# Designing a minibinder against shikimate kinase

The starting design is a 67-residue minibinder that lies against shikimate kinase from a Marinimicrobia bacterium. All structures and binding effects described here come from computation, not from experiment.

Target sequence: MQKNNEHIFLIGMMGSGKTSVGKFLSKQLNIPIIDSDSYIIEKLKMTTEKIFKNYGEKKFRILEKECLEKNLNGKQCIFSMGGGSILNEKNRSIFKNSKNTFLFQCSALTSKSRIKNDDKSMRPLIEKNNLEQDLQTIWLKRKKMYKECATHTIITDNKTIENISMEILSILNES

Starting binder sequence: MSREERRRIRRALRRIAIILKALLRILSDRERHARSDEERRFYSEIQRIITRILLAVLRIWYRLKNQ

Predicted complex (target, then binder):
Amino acid sequence: MQKNNEHIFLIGMMGSGKTSVGKFLSKQLNIPIIDSDSYIIEKLKMTTEKIFKNYGEKKFRILEKECLEKNLNGKQCIFSMGGGSILNEKNRSIFKNSKNTFLFQCSALTSKSRIKNDDKSMRPLIEKNNLEQDLQTIWLKRKKMYKECATHTIITDNKTIENISMEILSILNES
Amino acid sequence: MSREERRRIRRALRRIAIILKALLRILSDRERHARSDEERRFYSEIQRIITRILLAVLRIWYRLKNQ
């Protein structure tokens, strides 16, 4: 409850820039990054889509919680947490009690553009046509939980990885 | 480096960061009120340079905290 070893938590919707900025900060600060989606994918050796299909959302949320809890008492890390990680009450408590929880907020259009530019995108036009609307719907459902968990909000629309990283470091500098 | 020397350097870097943040605010305001694309690009380019300098300053400041 008390301590967090000054971990840095990045939360927000998919496509908001969390992983890219987290990797950049990890390199700049020499602090390990833990990406919850990568943890789960590596553990189960399958995509998040297949995990949901084969095991359901509940299993995925358990593994998100496991990723976070397994590393909380270790050395300082940057956590890039999956978009649905705030659905778990214990995760929300961890984020809320940290001074370094950053919500990455951007428009659904920005998120769609960032996801579309990922070379690992697997889905064609039909997913593109529904993606922006789906992202907006998910955001509306989750925004209250994100805002309640975050100690800081970073607007990532029209900003570079360098600009976003500078904002985070500036906030850390002011503490 | 001694703990005291580290603290003095971190304080200096913090002061430099404050100045650079203030400069970025001024440049952002000038860009917003630019009257031509040429003027806008000029202020935008300077902001990019200052941002990279500020990022370096803040990165060093942070790393000295953990040593």

The binder's second helix makes most of the contacts. Its L54, L55, L58, W61 and Y62 cover a largely helical patch of the target that includes F24, L29, M166, L169, L172 and N173. Binder R52 forms a salt bridge with target E162, while R14 and K21 on the first helix reach target N173 and E174. Edits always name binder residues, and each design is compared with the baseline, the best design up to that point.

1. Binder L58 rests on target L169, S170 and N173, and binder R59 hydrogen-bonds to target Q28. Does the L58M/R59V design lose affinity for the target? Prediction: No, it gains affinity and becomes the baseline. M58 extends to target M166 and makes a backbone hydrogen bond to N173, while V59 touches target Q28 and L29. Binder Y62 and K65 gain hydrogen bonds near the target's C-terminus, and R14 loses its hold. Better coverage of nonpolar surface probably helps, though neither edit can be credited alone.

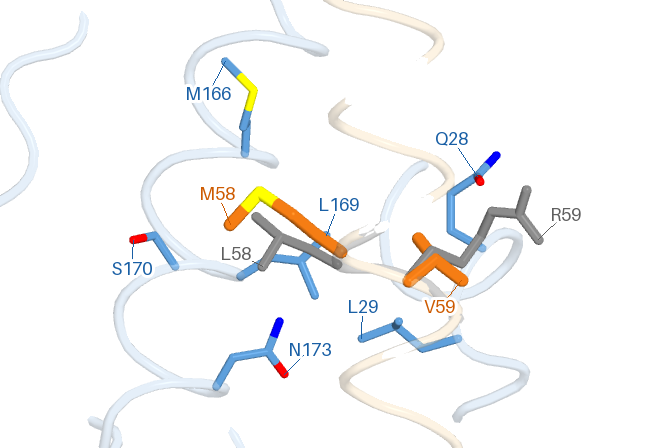
L58M/R59V beside target Q28, L29, M166, L169 and N173, with old side chains in gray, new ones in orange and target residues in blue. Only one of the repeated predictions is pictured each time, with dashes for its possible hydrogen bonds; the text follows the consensus of the predictions, so the two can differ.

2. Binder V59 sits against target Q28 and L29. What does V59Y do to affinity? Prediction: It lowers it, so valine stays. Tyrosine touches the same two residues, but binder R63 loses its hydrogen bond to the backbone of target Q28. The ring may be too bulky for this spot, since its extra size brings it no new partners.

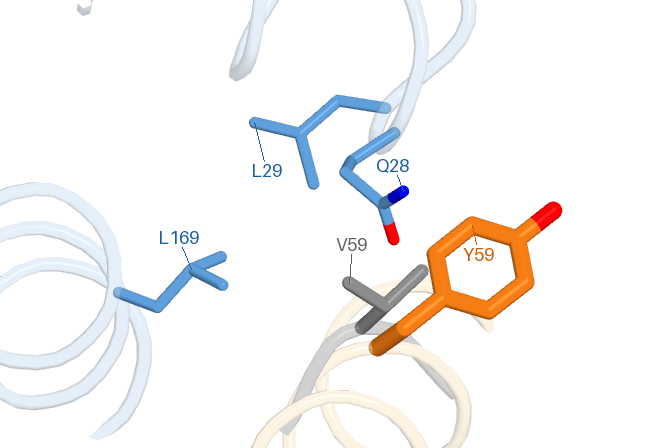
V59Y with target Q28, L29 and L169.

3. Binder L55 touches target F24. Binder Y62 lies against target L29, I31, L169 and L172 and hydrogen-bonds to Q76 and N173. Will L55A/Y62S let the binder engage the target more strongly? Prediction: No, far less strongly, and both edits are dropped. The binder can no longer be placed reliably on the target. Shrinking two side chains at once probably removes too much hydrophobic contact.

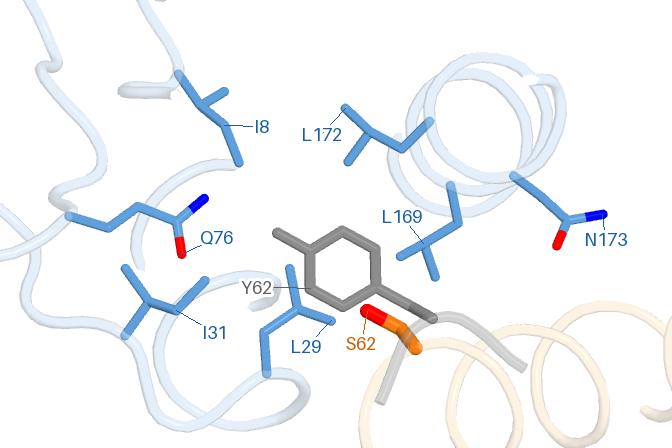
Y62S with target residues including L29, I31, Q76 and L172.

4. Binder L54 leans on target M166, and binder V59 on target Q28 and L29. What is the binding consequence of L54I/V59I? Prediction: Binding is essentially unaltered, and the baseline stands. Both isoleucines keep the old partners, and binder L55 adds contacts with target E162 and S165. These modest swaps appear to preserve the shape and nonpolar character of the surface.

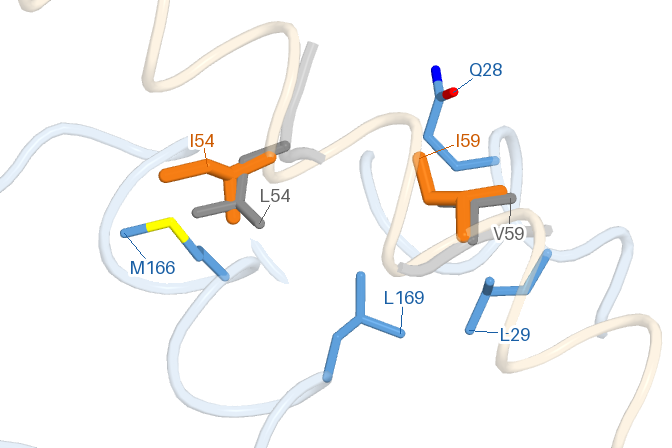
L54I/V59I with target Q28, L29, M166 and L169.

5. Binder W61 rests on target N173, while binder Y62 spans the patch around target L29, I31 and L172. Could you say whether W61Y/Y62G is a favourable change? Prediction: No, it is strongly unfavourable and is discarded. Y61 still meets target N173, but G62 only grazes that residue, and binder K65 loses its hydrogen bond to target L172. Glycine leaves the patch uncovered and tends to destabilise helices, making it the likelier cause, although it is not tested alone.

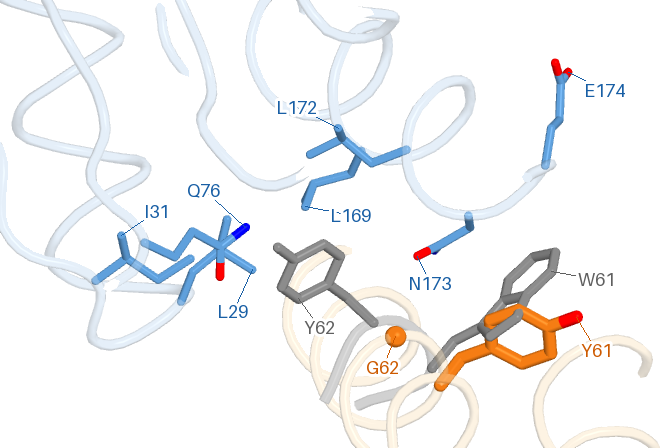
W61Y/Y62G with target residues including L29, I31, L172 and N173.

6. Binder L54 and L55 touch target M166 and F24, respectively. Does the L54N/L55D design lose affinity? Prediction: Yes, a great deal is lost, and neither edit is kept. N54 has no consistent partner, and D55 touches target M166 instead of F24. Binder Y62 and K65 also lose interactions with target N173. Aspartate is plausibly a poor fit here, because it puts a negative charge among nonpolar residues and near the acidic target E162.

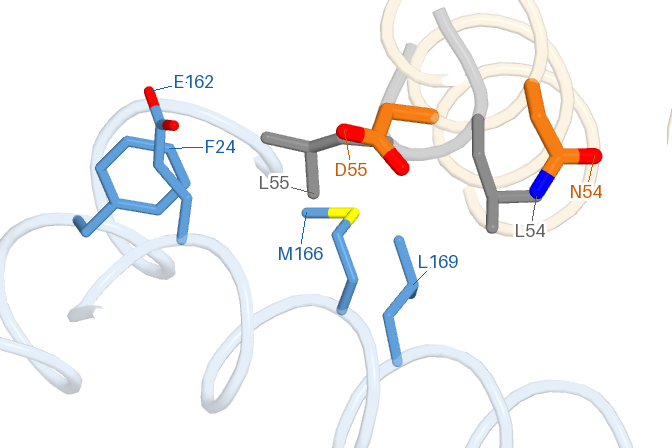
L54N/L55D with target F24, E162, M166 and L169.

7. The same two binder leucines, L54 and L55, still lie on target M166 and F24. What does L54S/L55F do to affinity? Prediction: It lowers it, leaving the baseline in place. S54 makes only glancing contact with target M166, while F55 spreads across target F24, Q28, S165, M166 and L169. A wider footprint need not mean a better fit: the ring may crowd the site, or the serine may give up too much.

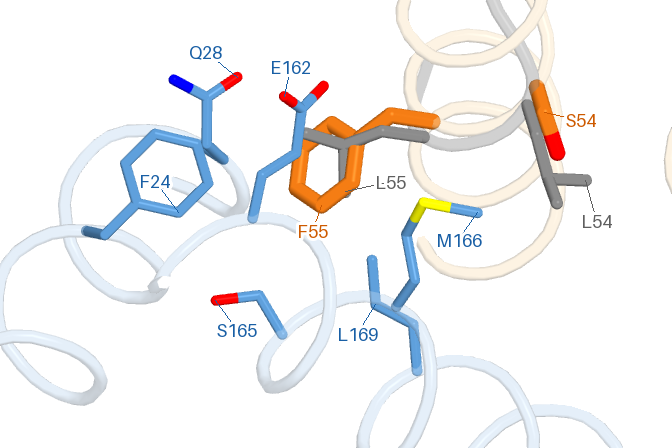
L54S/L55F with target residues including F24, Q28, M166 and L169.

8. Binder K21 hydrogen-bonds to target S170, while binder L55, M58 and Y62 cover the surface from target F24 through M166 and L169 to L172. Will K21R/L55E/M58K/Y62L make the binder engage more strongly? Prediction: No, much less strongly, and all four edits are discarded. No dependable binding arrangement emerges. Burying charges at binder positions 55 and 58 would be costly, but the four effects cannot be separated.

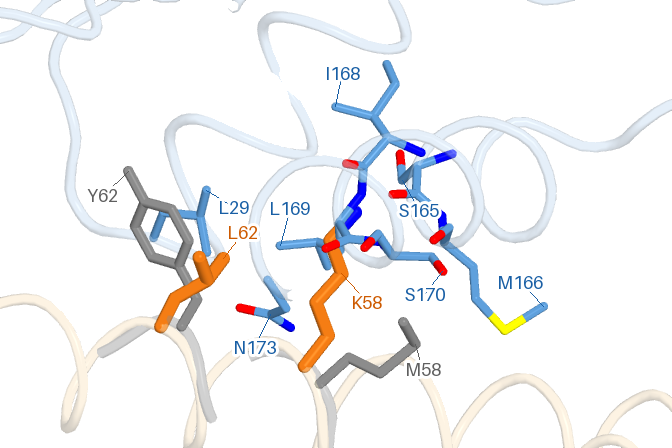
M58K and Y62L, laid onto the baseline's pose, with target residues including L29, M166, L169 and N173.

9. Binder L55 has one steady partner, target F24. What is the binding consequence of L55I? Prediction: Binding is enhanced, and this design becomes the baseline. I55 keeps target F24 and adds E162. Binder L24 now reaches target M166, while binder Y62 slips off target L169. Isoleucine is as large and nonpolar as leucine but branches closer to the backbone, so the gain probably comes from shape.

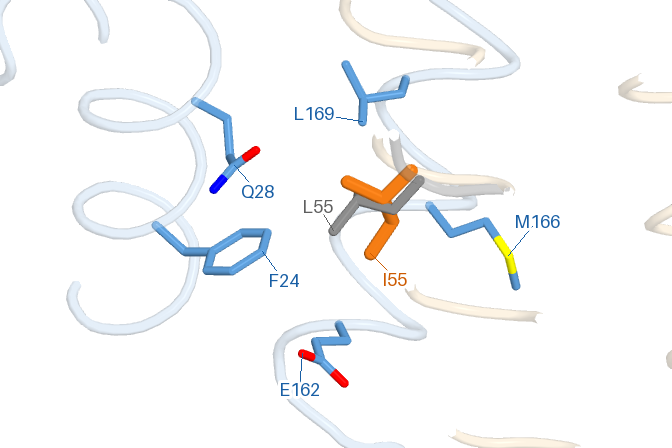
L55I with target F24, Q28, E162, M166 and L169.

10. Binder L54 touches target M166. Binder K65 lies against target N173 and hydrogen-bonds to the backbone of L172, N173 and S175. Is L54Q/K65G a favourable change? Prediction: No, it is very unfavourable, and the baseline holds. Q54 still touches target M166, but G65 has no lasting contact, and binder K21, L24 and R52 lose interactions too. Lysine can cap the exposed carbonyls at the end of a target helix, so its removal is a plausible cause, though the edits are not separated.

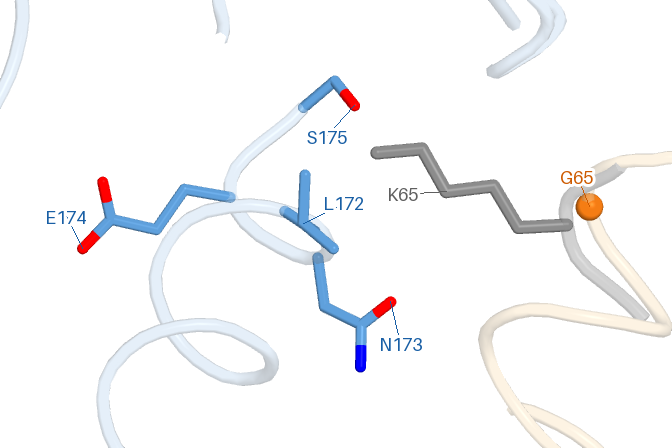
K65G with target L172, N173, E174 and S175.

11. Binder R48 has no regular partner, T51 touches target E162, R52 forms a salt bridge with that glutamate, and L54 rests on target M166. Does the R48Y/T51S/R52M/L54N design lose affinity? Prediction: No, it gains affinity, and all four edits enter the baseline. Y48 lies against target E162, S51 and N54 touch M166, and M52 reaches F24. Binder I55 adds target Q28 and M166, while binder K21 and M58 let go of target S170. Broader packing seems to outweigh the lost salt bridge, with the credit belonging to the set. Since N54 is accommodated here, suspicion for design 6 falls more on L55D.

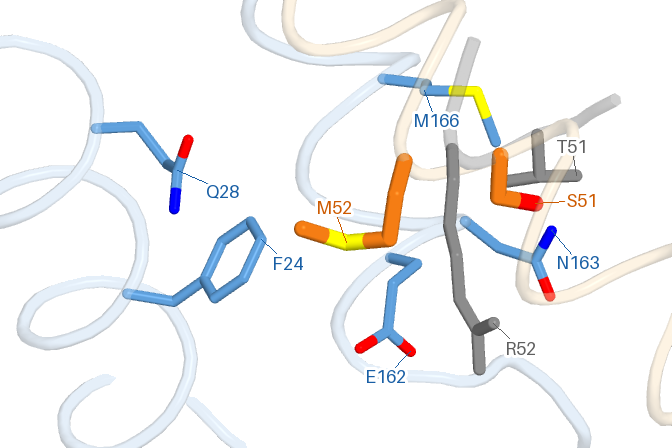
T51S and R52M with target residues including F24, E162 and M166.

12. Binder R3 makes no steady contact, whereas binder Y62 touches target L29, I31 and L172 and hydrogen-bonds to Q76 and N173. What does R3K/Y62L do to affinity? Prediction: It leaves it about the same, so the edits are not adopted. K3 also stays clear of the target. L62 touches target L172 and N173 and keeps the backbone hydrogen bond, but gives up L29, I31 and Q76. Leucine apparently supplies enough nonpolar bulk to make the tyrosine's hydroxyl dispensable. Binder R63 also loses its bond to target Q28, which suggests that this loss alone does not explain design 2.

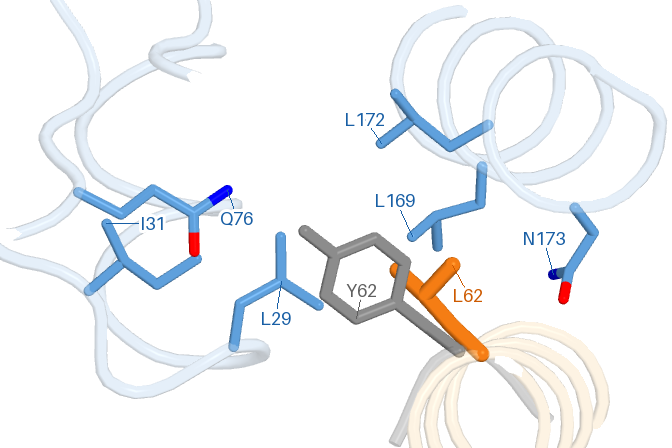
Y62L with target residues including L29, I31, Q76, L172 and N173.

13. Binder S51 and N54 both touch target M166, binder V59 meets target Q28 and L29, and binder W61 rests on target N173. Will S51W/N54R/V59N/W61L let the binder engage more strongly? Prediction: No, far less strongly, and the set is dropped. The model finds no convincing placement for the binder. Two large side chains may crowd target M166, and asparagine may suit target L29 poorly, but no single edit can be blamed.

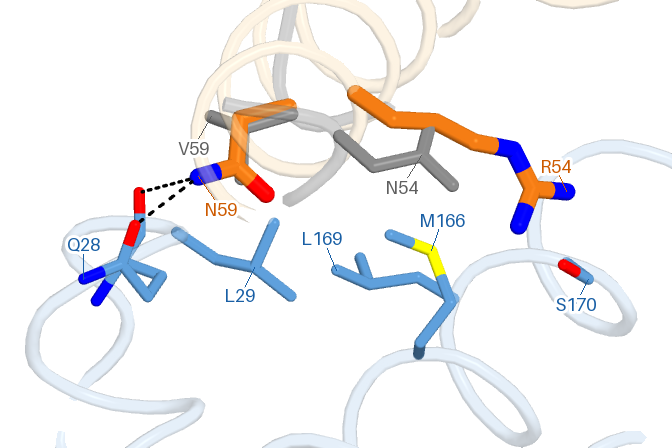
N54R and V59N with target residues including Q28, L29 and M166.

14. Binder L24 reaches from the first helix to target M166. What is the binding consequence of L24F? Prediction: Binding is greatly reduced, so leucine stays. The new phenylalanine has no stable contact with the target, and binder S51 also loses target M166. These small contact changes hardly explain so large a drop. The ring may disturb how the binder's two helices fit together.

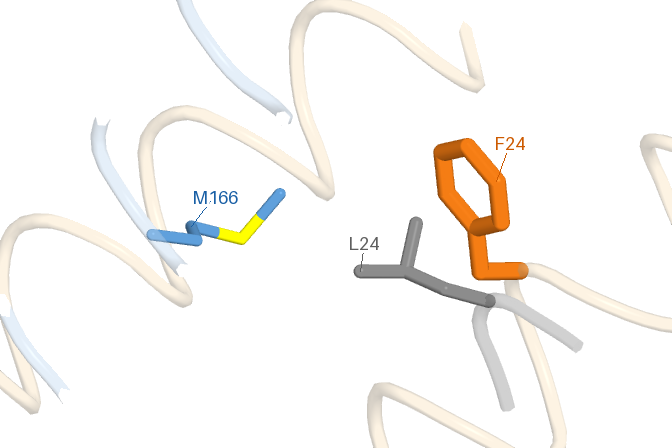
L24F on the binder with target M166.

15. Binder M58 covers target M166 and L169, and binder Y62 covers target L29, I31 and L172. Would M58Q/Y62I be a favourable change? Prediction: No, it is markedly unfavourable and is not kept. Q58 adds a hydrogen bond to target N173 but leaves M166, and I62 touches only target L29 and N173. Binder K65 also loses its contact with N173. One extra hydrogen bond probably cannot repay the nonpolar contact lost at the two positions.

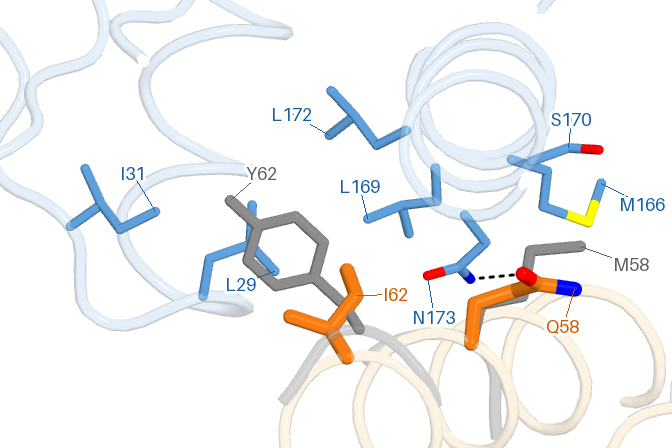
M58Q/Y62I with target residues including L29, M166, L169, L172 and N173.

16. Binder S28, on the first helix, has no steady partner on the target. Does the S28E design lose affinity? Prediction: No, affinity is roughly preserved, and the baseline is unchanged. The glutamate also stays out of contact, so its charge probably has little bearing on the interface.

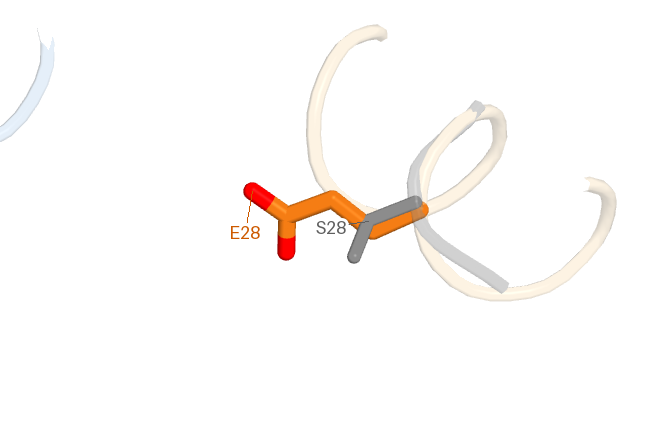
S28E on the binder, with no target residue close enough to be drawn.

17. Binder Y48 lies against target E162. What does Y48F do to affinity? Prediction: It leaves it essentially unchanged, and tyrosine is retained. F48 makes the same contact, which suggests that the hydroxyl contributes little.

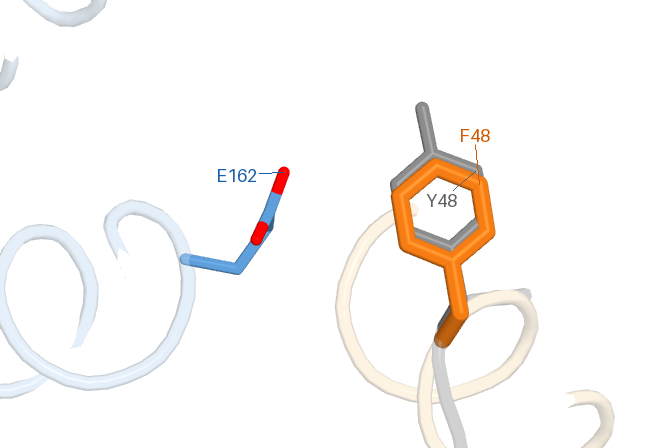
Y48F with target E162.

The best design overall is design 11, which carries R48Y/T51S/R52M/L54N/L55I/L58M/R59V relative to the start. It is predicted to bind far better than the starting design, and its interface is modelled with confidence.

Final binder sequence: MSREERRRIRRALRRIAIILKALLRILSDRERHARSDEERRFYSEIQYIISMINIAVMVIWYRLKNQ

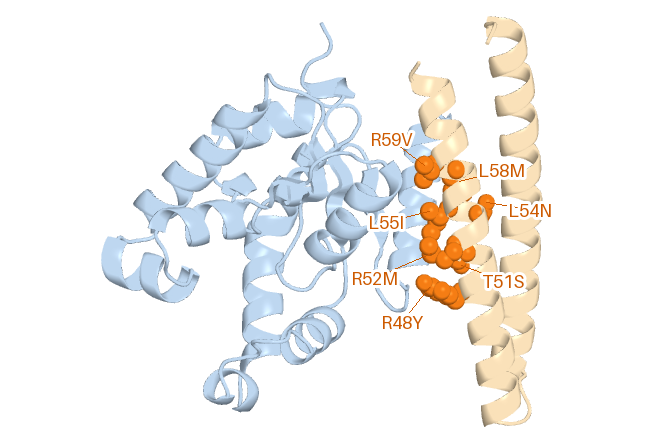
The whole final complex, with the target in pale blue, the binder in pale orange and the side chains that differ from the start as orange spheres.

For this target, the predictions favour a helix with a nonpolar face built on binder positions 55, 58, 59 and 62. Isoleucine is preferred at 55, against target F24 and M166. Methionine suits 58, over target M166 and L169, and valine or isoleucine suits 59, beside target Q28 and L29. Position 62 appears to need a substantial hydrophobic side chain that reaches target L172, with tyrosine and leucine faring similarly.

Around that core, the favoured binder keeps L24 near target M166, and W61 and K65 by target N173. It has an aromatic ring at 48 against target E162, with S51 and M52 in support and no need for the original salt bridge. Position 54 accepts leucine, isoleucine or asparagine in the settings tried.

The predictions argue against aromatic rings at binder positions 24 and 59, each of which lowers modelled binding on its own. On the less direct evidence of combined edits, they also disfavour charges at 55 or 58, glutamine at 58, and very small residues at 55, 62 or 65.